# Fitting a minibinder to the sheet edge of an SRPBCC domain

This site on an SRPBCC domain-containing protein from Hyphomicrobiales posed a mixed chemical problem. An exposed strand edge offered backbone hydrogen bonds, the adjoining sheet carried threonines and valines, and the nearby helices presented positively charged arginines. A 68-residue minibinder had to suit all of these surfaces at once. The structures and binding effects described here were all computed, and none was measured.

Target sequence: MTDPATDRHDARQRALTITRVFEAPRALVYKMWTEPHHMKRWWGPRGYTTLSAQVDMRLGGFWRVHSRKYDGTEVAEQGVFRQIVEAERLVFTHAWEEGDGNLGHETLVTLTFTGDGDKTVMTFHQADFLTVESRDGHLQGWGESFDMLKEYLGNA

Starting binder: MSTRELRRRDDDGVTFIVVVPEDATDETVKIAIIAAALAHFPGDPEELRAFAERNGFTEEDVEEVRRR

The two are predicted to dock like this:
């Protein structure tokens, strides 16, 4: 029998939260997540080249990013949108494609965009990781991707 | 272009990361920490309140960020 405090602790151990401040208006930061031609330019982590990005911006809409690593290995990740609030919030599922044609473990991403004058506070929350190790690997990968997003916004 | 990393902990010692520009104002830092806490404590108003109190943020500070 588990108690609510232990359940909350376990859930937070299987989740990550990254908050970044970008020197760009929130409508623009939102576009970086919702327009494939932008996603292809910043999506990381470092050492990956984005081959294609697809985004169907509606509830239940499909999204997919297909990438190639330095070593030529190709990977893809995909999901569906669960909530869309223009320039404020995106909720979507996330899973890696596996080599057998199946999807890996599904997690849930919640993005929020908070305005601060001409800047944006972006909070990225991803929950339901199977293991702390997977969470930590994703934390590092997203951290690198958001550095690339900052670089892209600075050059736009 | 420099950033700095801030770490905050919940009551269980689990940390979350906030990255701000090196020259961020105190107000920007406050907004960023509160936004992170809102995402970290979904559906847990008691833990959010305790976190806010521990970090010197009022309920008004939190509500202002939530409404943004």
């Amino acid at each position: 029998m588990t108690d609510p405090a232990t359940d909350r602790h376990d859930a937070r151990q299987r989740a990550l939260t990254i908050t970044r401040v970008f020197e760009a208006p929130r409508a623009l930061v939102y576009k970086m997540w919702t327009e494939p031609h932008h996603m292809k330019r910043w999506w990381g982590p470092r050492g990956y080249t984005t081959l294609s990005a697809q985004v169907d911006m509606r509830l239940g809409g499909f999204w997919r990013v297909h990438s190639r690593k330095y070593d030529g290995t190709e990977v893809a990740e995909q999901g569906v949108f669960r909530q869309i609030v223009e320039a404020e919030r995106l909720v979507f599922t996330h899973a890696w494609e596996e080599g057998d044609g199946n999807l890996g473990h599904e997690t849930l991403v919640t993005l929020t965009f908070t305005g601060d004058g001409d800047k944006t506070v972006m909070t990225f929350h991803q929950a339901d990781f199977l293991t702390v190790e997977s969470r930590d690997g994703h934390l590092q990968g997203w951290g690198e991707s958001f550095d690339m997003l900052k670089e892209y916004l600075g050059n736009a | 272009m420099s950033t700095r990393e801030l770490r905050r902990r919940d009551d269980d010692g689990v940390t979350f990361i906030v990255v701000v520009p090196e020259d961020a104002t105190d107000e920007t830092v406050k907004i960023a920490i509160i936004a992170a806490a809102l995402a970290h404590f979904p559906g847990d108003p008691e833990e959010l309140r305790a976190f806010a109190e521990r970090n010197g943020f009022t309920e008004e500070d939190v509500e202002e960020v939530r409404r943004r």

In the starting model, the binder's second strand paired with target T19 and V21, its first helix lay across the sheet, and its acidic side chains met target R8 and R12. A script chose the mutations, and each step was built on the current lead and compared with it.

## The helices and the paired strand

Step 1 was F41->D, replacing a binder phenylalanine that rested against target R12. Predicted binding stayed about the same, and the mutation was dropped. Although aspartate can pair with arginine, D41 found no lasting partner.

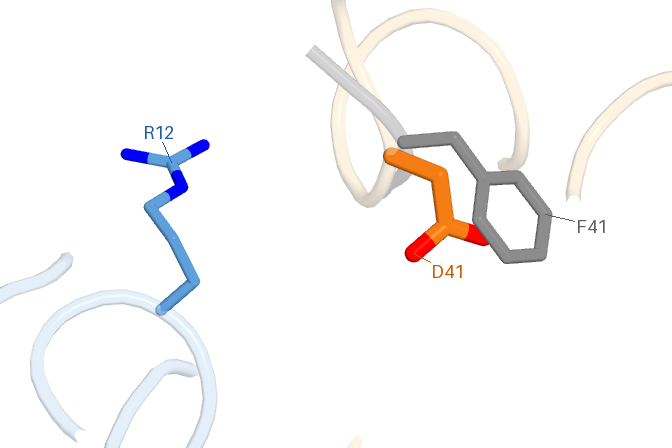
Binder F41->D beside target R12, with the old side chain in gray, the new one in orange and target residues in blue. In every panel, a dashed line is a polar contact in that particular model; the discussion ignores those that don't recur across predictions.

Step 2, A35->Q, changed a first-helix alanine that only grazed target T114, V121 and T123. The variant was a better predicted binder and became the current lead. Glutamine hydrogen-bonded to both threonines and to the backbone of target V121. Its amide probably suited this polar patch, although binder I31 and A39 lost some packing in exchange.

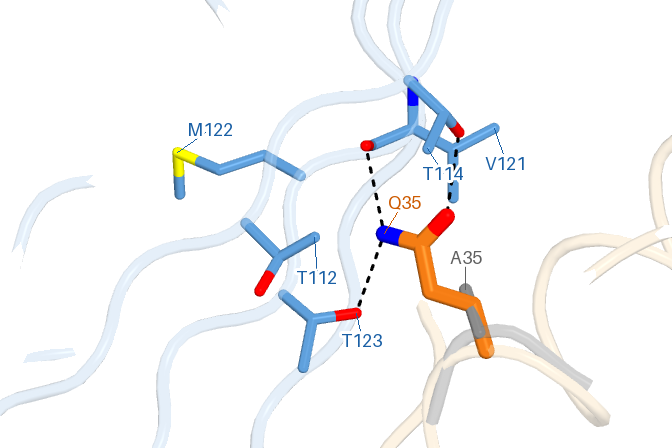
Binder A35->Q with target T112, T114, V121, M122 and T123.

Step 3 combined F16->N, in the second strand against target T17, with I31->K, in the first helix just within reach of target D116 and V121. The modelled interaction got weaker, so neither was kept. N16 still met target T17, and K31 bonded to the backbone of target G115. Losing hydrophobic side chains may have cost more than that bond returned, but the two effects could not be separated.

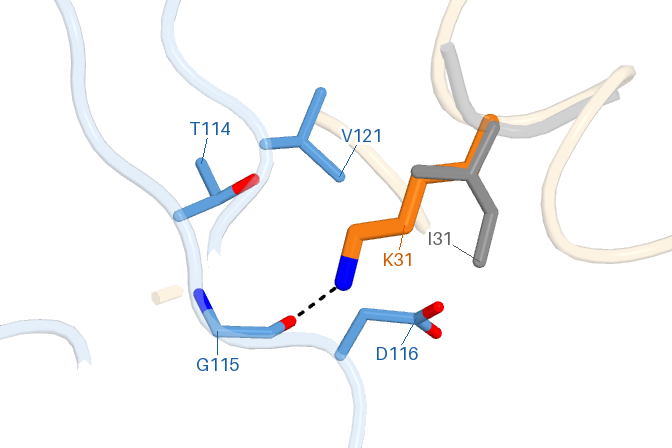
Binder I31->K with target T114, G115, D116 and V121.

In step 4, E60->D shortened a third-helix residue with no regular target contact. Predicted affinity was essentially unchanged, and the current lead stood. The aspartate kept the charge and also stayed clear of the target.

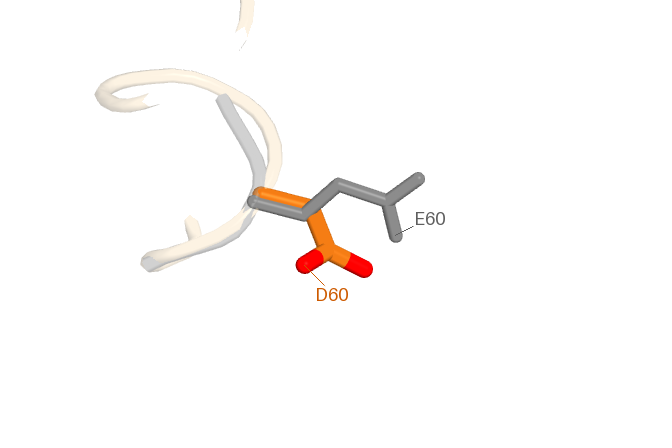
Binder E60->D, with no target residue near enough to draw.

Step 5 tried I17->V, where the binder's backbone paired with target T17 and T19 and its side chain touched target L139. The variant was predicted to bind about equally well and was not adopted. Valine preserved those contacts, suggesting that isoleucine's extra carbon mattered little.

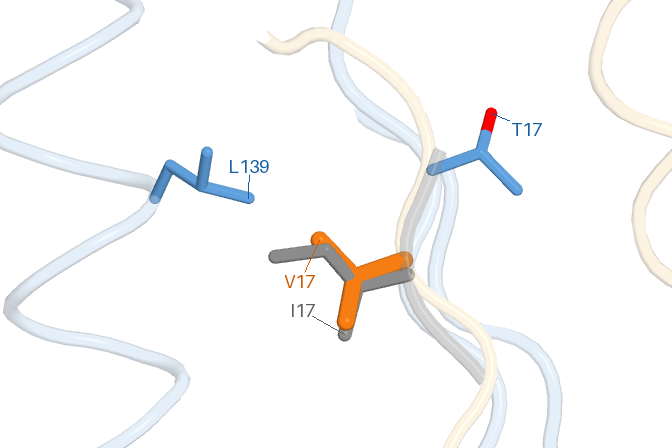
Binder I17->V with target T17 and L139.

Step 6 made A32->Y at a first-helix position that lightly brushed target T19, V21 and V121. This was a far poorer predicted binder and was discarded. No reliable bound arrangement emerged. The alanine probably sat where helix and sheet came too close to admit an aromatic ring.

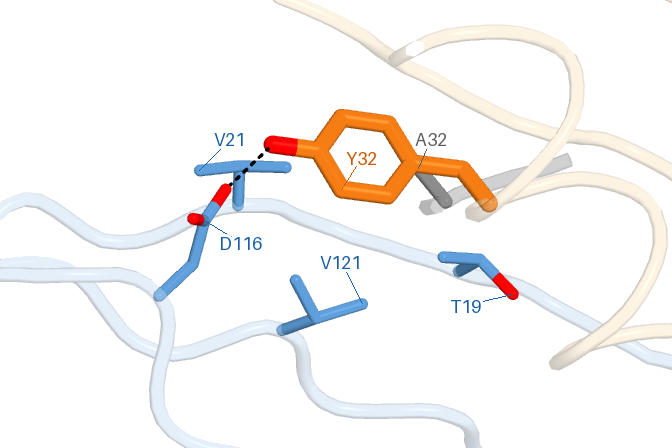
Binder A32->Y with target T19, V21, D116 and V121.

## The loops near the target's arginines

Step 7, D12->N, neutralized a binder loop residue that hydrogen-bonded to target H9 and formed a salt bridge with target R12. Expected affinity hardly moved, and aspartate stayed. Asparagine held no persistent contact, so those exposed interactions apparently contributed little in this design.

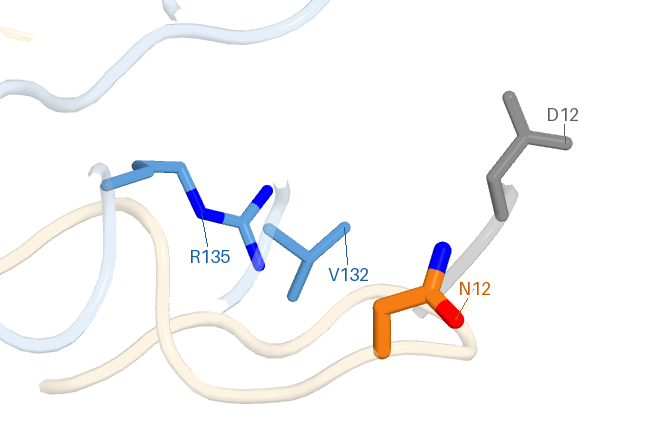
Binder D12->N with target V132 and R135, the old binder superimposed on the new pose.

Step 8 introduced P42->E at a loop position without a stable target partner. The modelled interaction got stronger, making this the current lead. E42 had no steady contact either, while binder D12 shifted toward target V132 and R135. Extra negative charge near an arginine-rich surface, or a freer loop, may have helped, but direct contacts did not explain the gain.

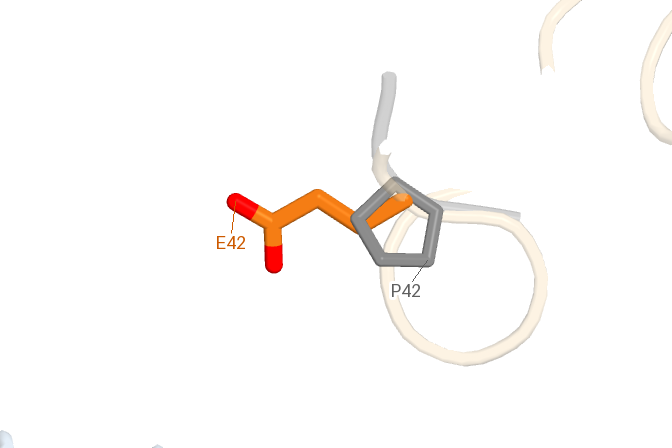
Binder P42->E, with no target residue close enough to show.

## The strand edge and the face of the sheet

Step 9 was V19->I, at a binder residue that paired with the backbone of target T19 and V21 and leaned on target R20. The variant was predicted to bind worse and was set aside. Isoleucine kept the same contacts, leaving the loss unexplained.

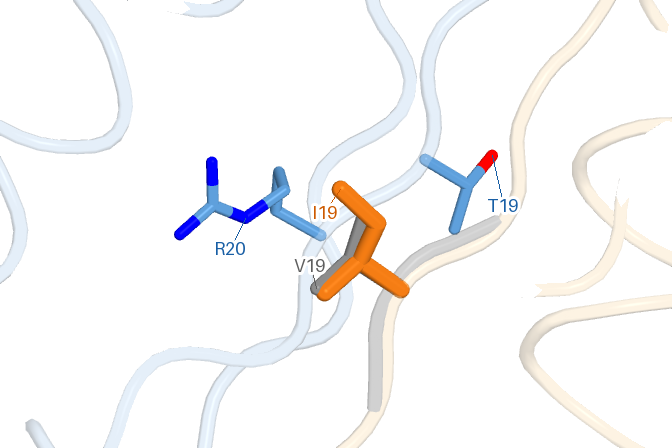
Binder V19->I with target T19 and R20.

Step 10 brought together D12->I, P21->I and F41->L. Binder D12 had engaged target V132 and R135, P21 had rested on target V21, and F41 by then had no regular partner. The set was expected to reduce affinity sharply and was rejected. With no dependable model of the complex, the loss could not be traced to any one mutation.

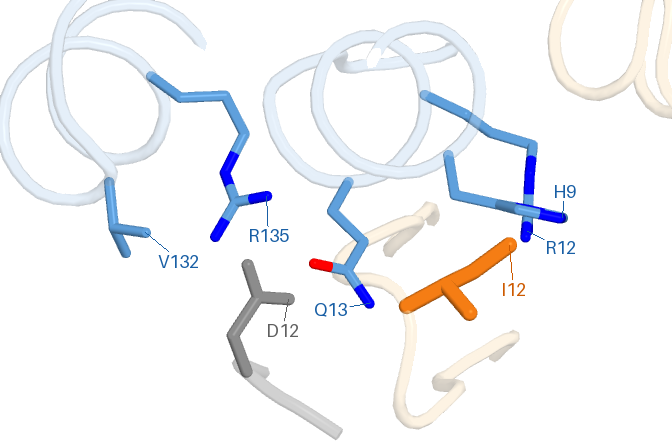
Binder D12->I with target H9, R12, Q13, V132 and R135, the variant superimposed on the earlier design's pose.

In step 11, A39->G removed a first-helix methyl group that lay against target H125. The result was a poorer predicted binder, so alanine remained. Glycine scarcely reached the histidine, and both the lost packing and its low helix propensity were plausible causes.

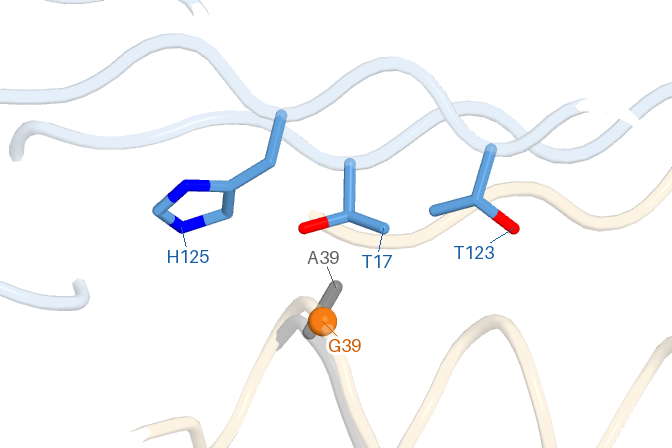
Binder A39->G with target T17, T123 and H125.

Step 12 combined V19->Q, A39->S and R68->S. The valine had paired with the target strand beside R20, the alanine had touched target H125, and the terminal arginine had met target T114 and G115. Predicted binding was about level, and none was carried forward. Q19 hydrogen-bonded to target R20 but lost its backbone pairing with target V21, S39 stayed on the histidine, and S68 largely let go. Gains and losses may have cancelled.

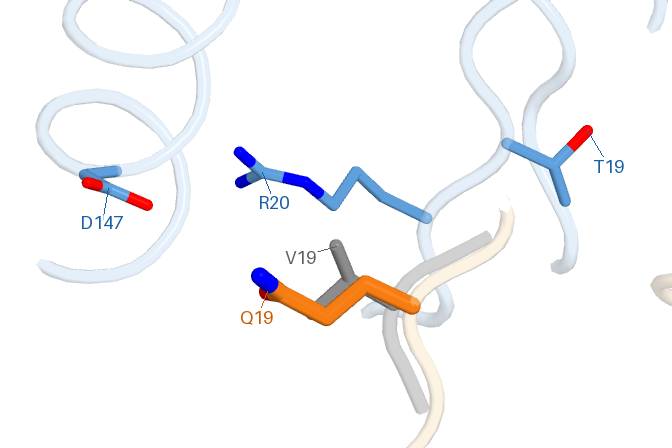
Binder V19->Q with target T19, R20 and D147.

Step 13, E64->D, altered another third-helix residue that lacked a target partner. The modelled interaction was much the same, and the current lead was retained. D64 also made no stable contact, as might be expected of a conservative change outside the interface.

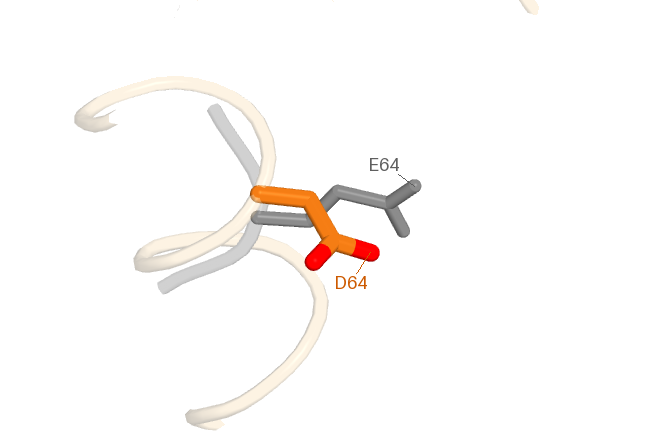
Binder E64->D, with no target residue within drawing range.

Step 14 paired T15->R with R68->I. Binder T15 had bonded to the backbone of target T17 and touched target R135, while R68 had lain on target T114 and bonded to the backbone of target G115. The variant was predicted to bind far worse and was dropped. R15 lost the strand pairing, I68 kept only the packing, and binder D12 came away from target R135. Repulsion between the new arginine and target R135 was possible, though neither mutation was tested alone.

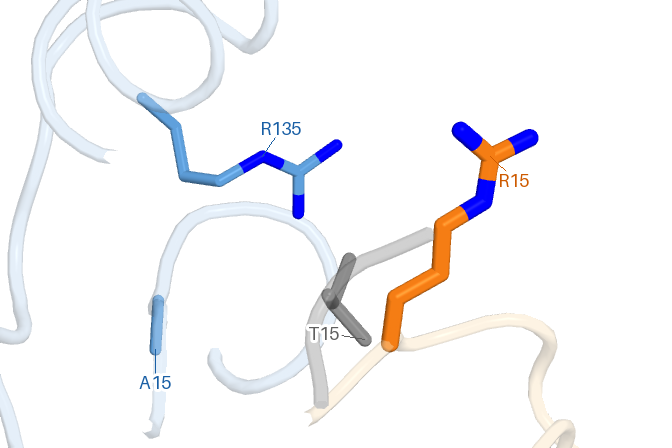
Binder T15->R with target A15 and R135.

Step 15 was the reversion Q35->A, removing a glutamine then hydrogen-bonded to target T112, T114, V121 and T123. Predicted affinity changed little, so the current lead kept Q35. Alanine made only glancing contact, while binder A39 moved onto target T123 and E42 paired with target R89. These adjustments may have compensated, suggesting that the glutamine's value depended on its surroundings.

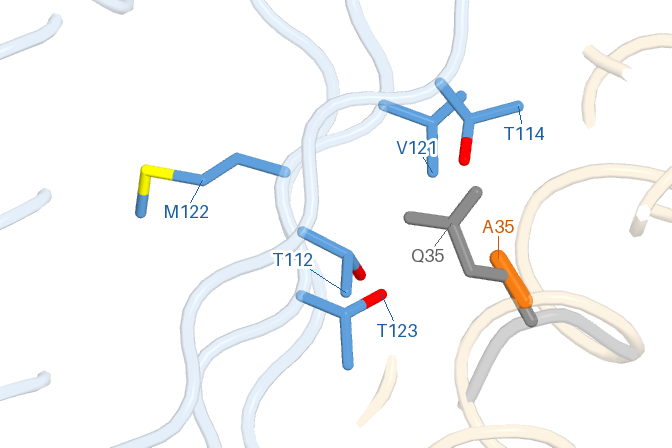
Binder Q35->A with target T112, T114, V121, M122 and T123.

Step 16 joined V19->I, Q35->A and A39->V, changing the strand residue beside target R20, the glutamine bonded to the sheet and the alanine on target H125. Together they were expected to enhance affinity, and all entered the current lead. I19 kept its pairing, A35 gave up the hydrogen bonds, and V39 spread across target T110, T112, T123 and H125. Valine could plausibly nestle among threonine methyl groups, and the other mutations had not helped singly. Still, A39->V was never isolated, so the gain belonged to the combination.

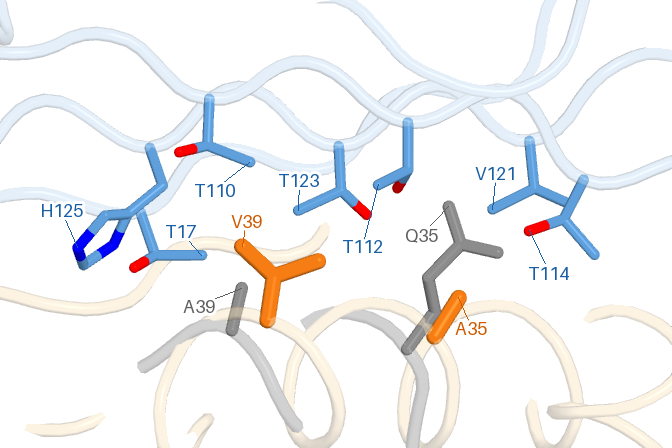
Binder Q35->A and A39->V with target T17, T110, T112, T114, V121, T123 and H125.

## The second strand and its neighbours

Step 17 made F16->Y, I19->P and T28->I. Binder F16 had skimmed target T17, I19 had paired with target T19 and V21, and T28 in the first helix had touched target V21 and hydrogen-bonded to target D116. The modelled interaction got much weaker, and the set was discarded. Y16 had no steady contact, P19 lost the strand pairing, and I28 packed without the hydrogen bond. Proline lacks the backbone NH needed for pairing, which made it a reasonable suspect, but the other mutations could have contributed.

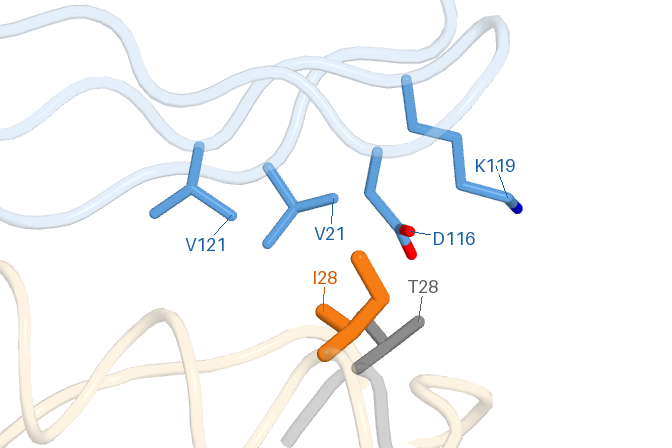
Binder T28->I with target V21, D116, K119 and V121.

Step 18 tried T15->E on the strand residue whose backbone paired with target T17. This was a better predicted binder and became the current lead. E15 itself held no lasting contact, but binder M1, D10 and D12 regained polar interactions with target K150, R12 and H9, respectively. Negative charge may have suited the nearby arginines, an inference consistent with step 14 but unsupported by any direct salt bridge from E15.

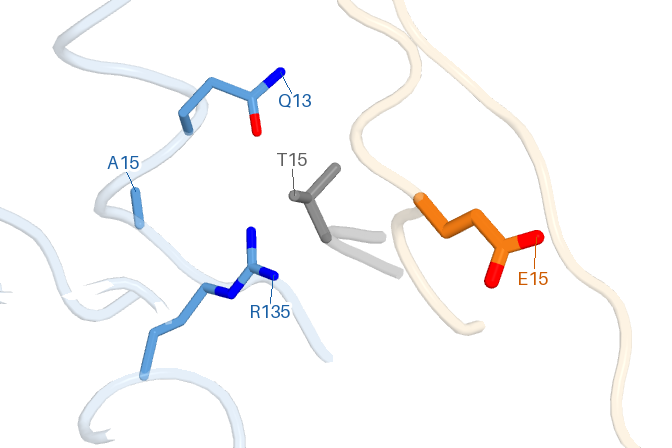
Binder T15->E with target Q13, A15 and R135.

Step 19 combined F16->M, at a residue resting on target T17, with F41->L, at one with no stable partner. The pair was predicted to bind better and was kept. M16 stayed on target T17, L41 lightly touched target R12, and binder H40 settled against target T17. Replacing the rigid rings may have eased local packing, though neither mutation could be credited separately.

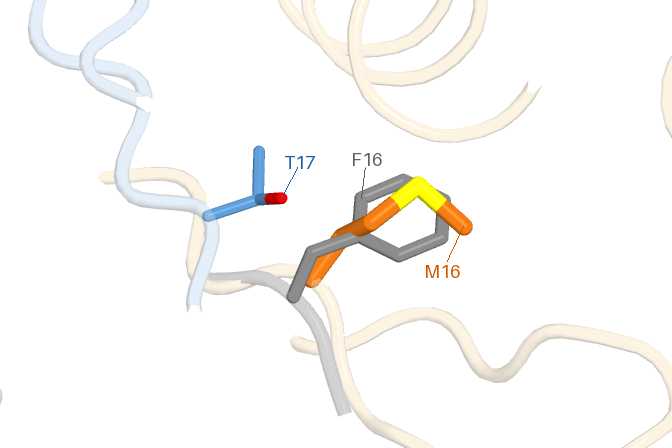
Binder F16->M with target T17.

## The whole interface

The design from step 19 was the best overall and a far better predicted binder than the start. It carried T15->E, F16->M, V19->I, A39->V, F41->L and P42->E.

Final binder: MSTRELRRRDDDGVEMIVIVPEDATDETVKIAIIAAALVHLEGDPEELRAFAERNGFTEEDVEEVRRR

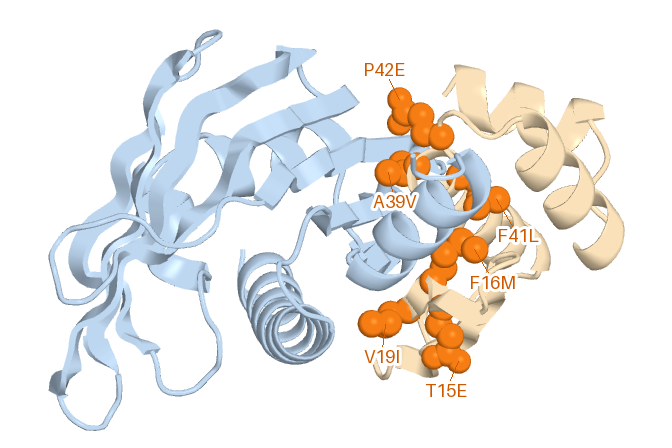
The final complex, with the target in pale blue, the binder in pale orange and side chains that differ from the start as orange spheres.

The predictions favored a binder strand whose positions 17 and 19 paired with the backbone of target T17, T19 and V21. Isoleucine or valine served at both, with the preference at 19 depending on context. On the binder's first helix, they favored a small alanine at 32 and, in combination, a compact hydrophobic valine at 39 against the target's threonines and H125. Glutamine at 35 helped in one setting and was dispensable in another.

Near the target's arginines, the predictions favored acidic binder residues, with glutamates at 15 and 42 joining D10, D12, D44 and E47. Methionine at 16 and leucine at 41 were favored as a pair. The models argued against a bulky ring at binder position 32 and glycine at 39 and, less certainly because other mutations accompanied them, against proline at 19 and positive charge at 15.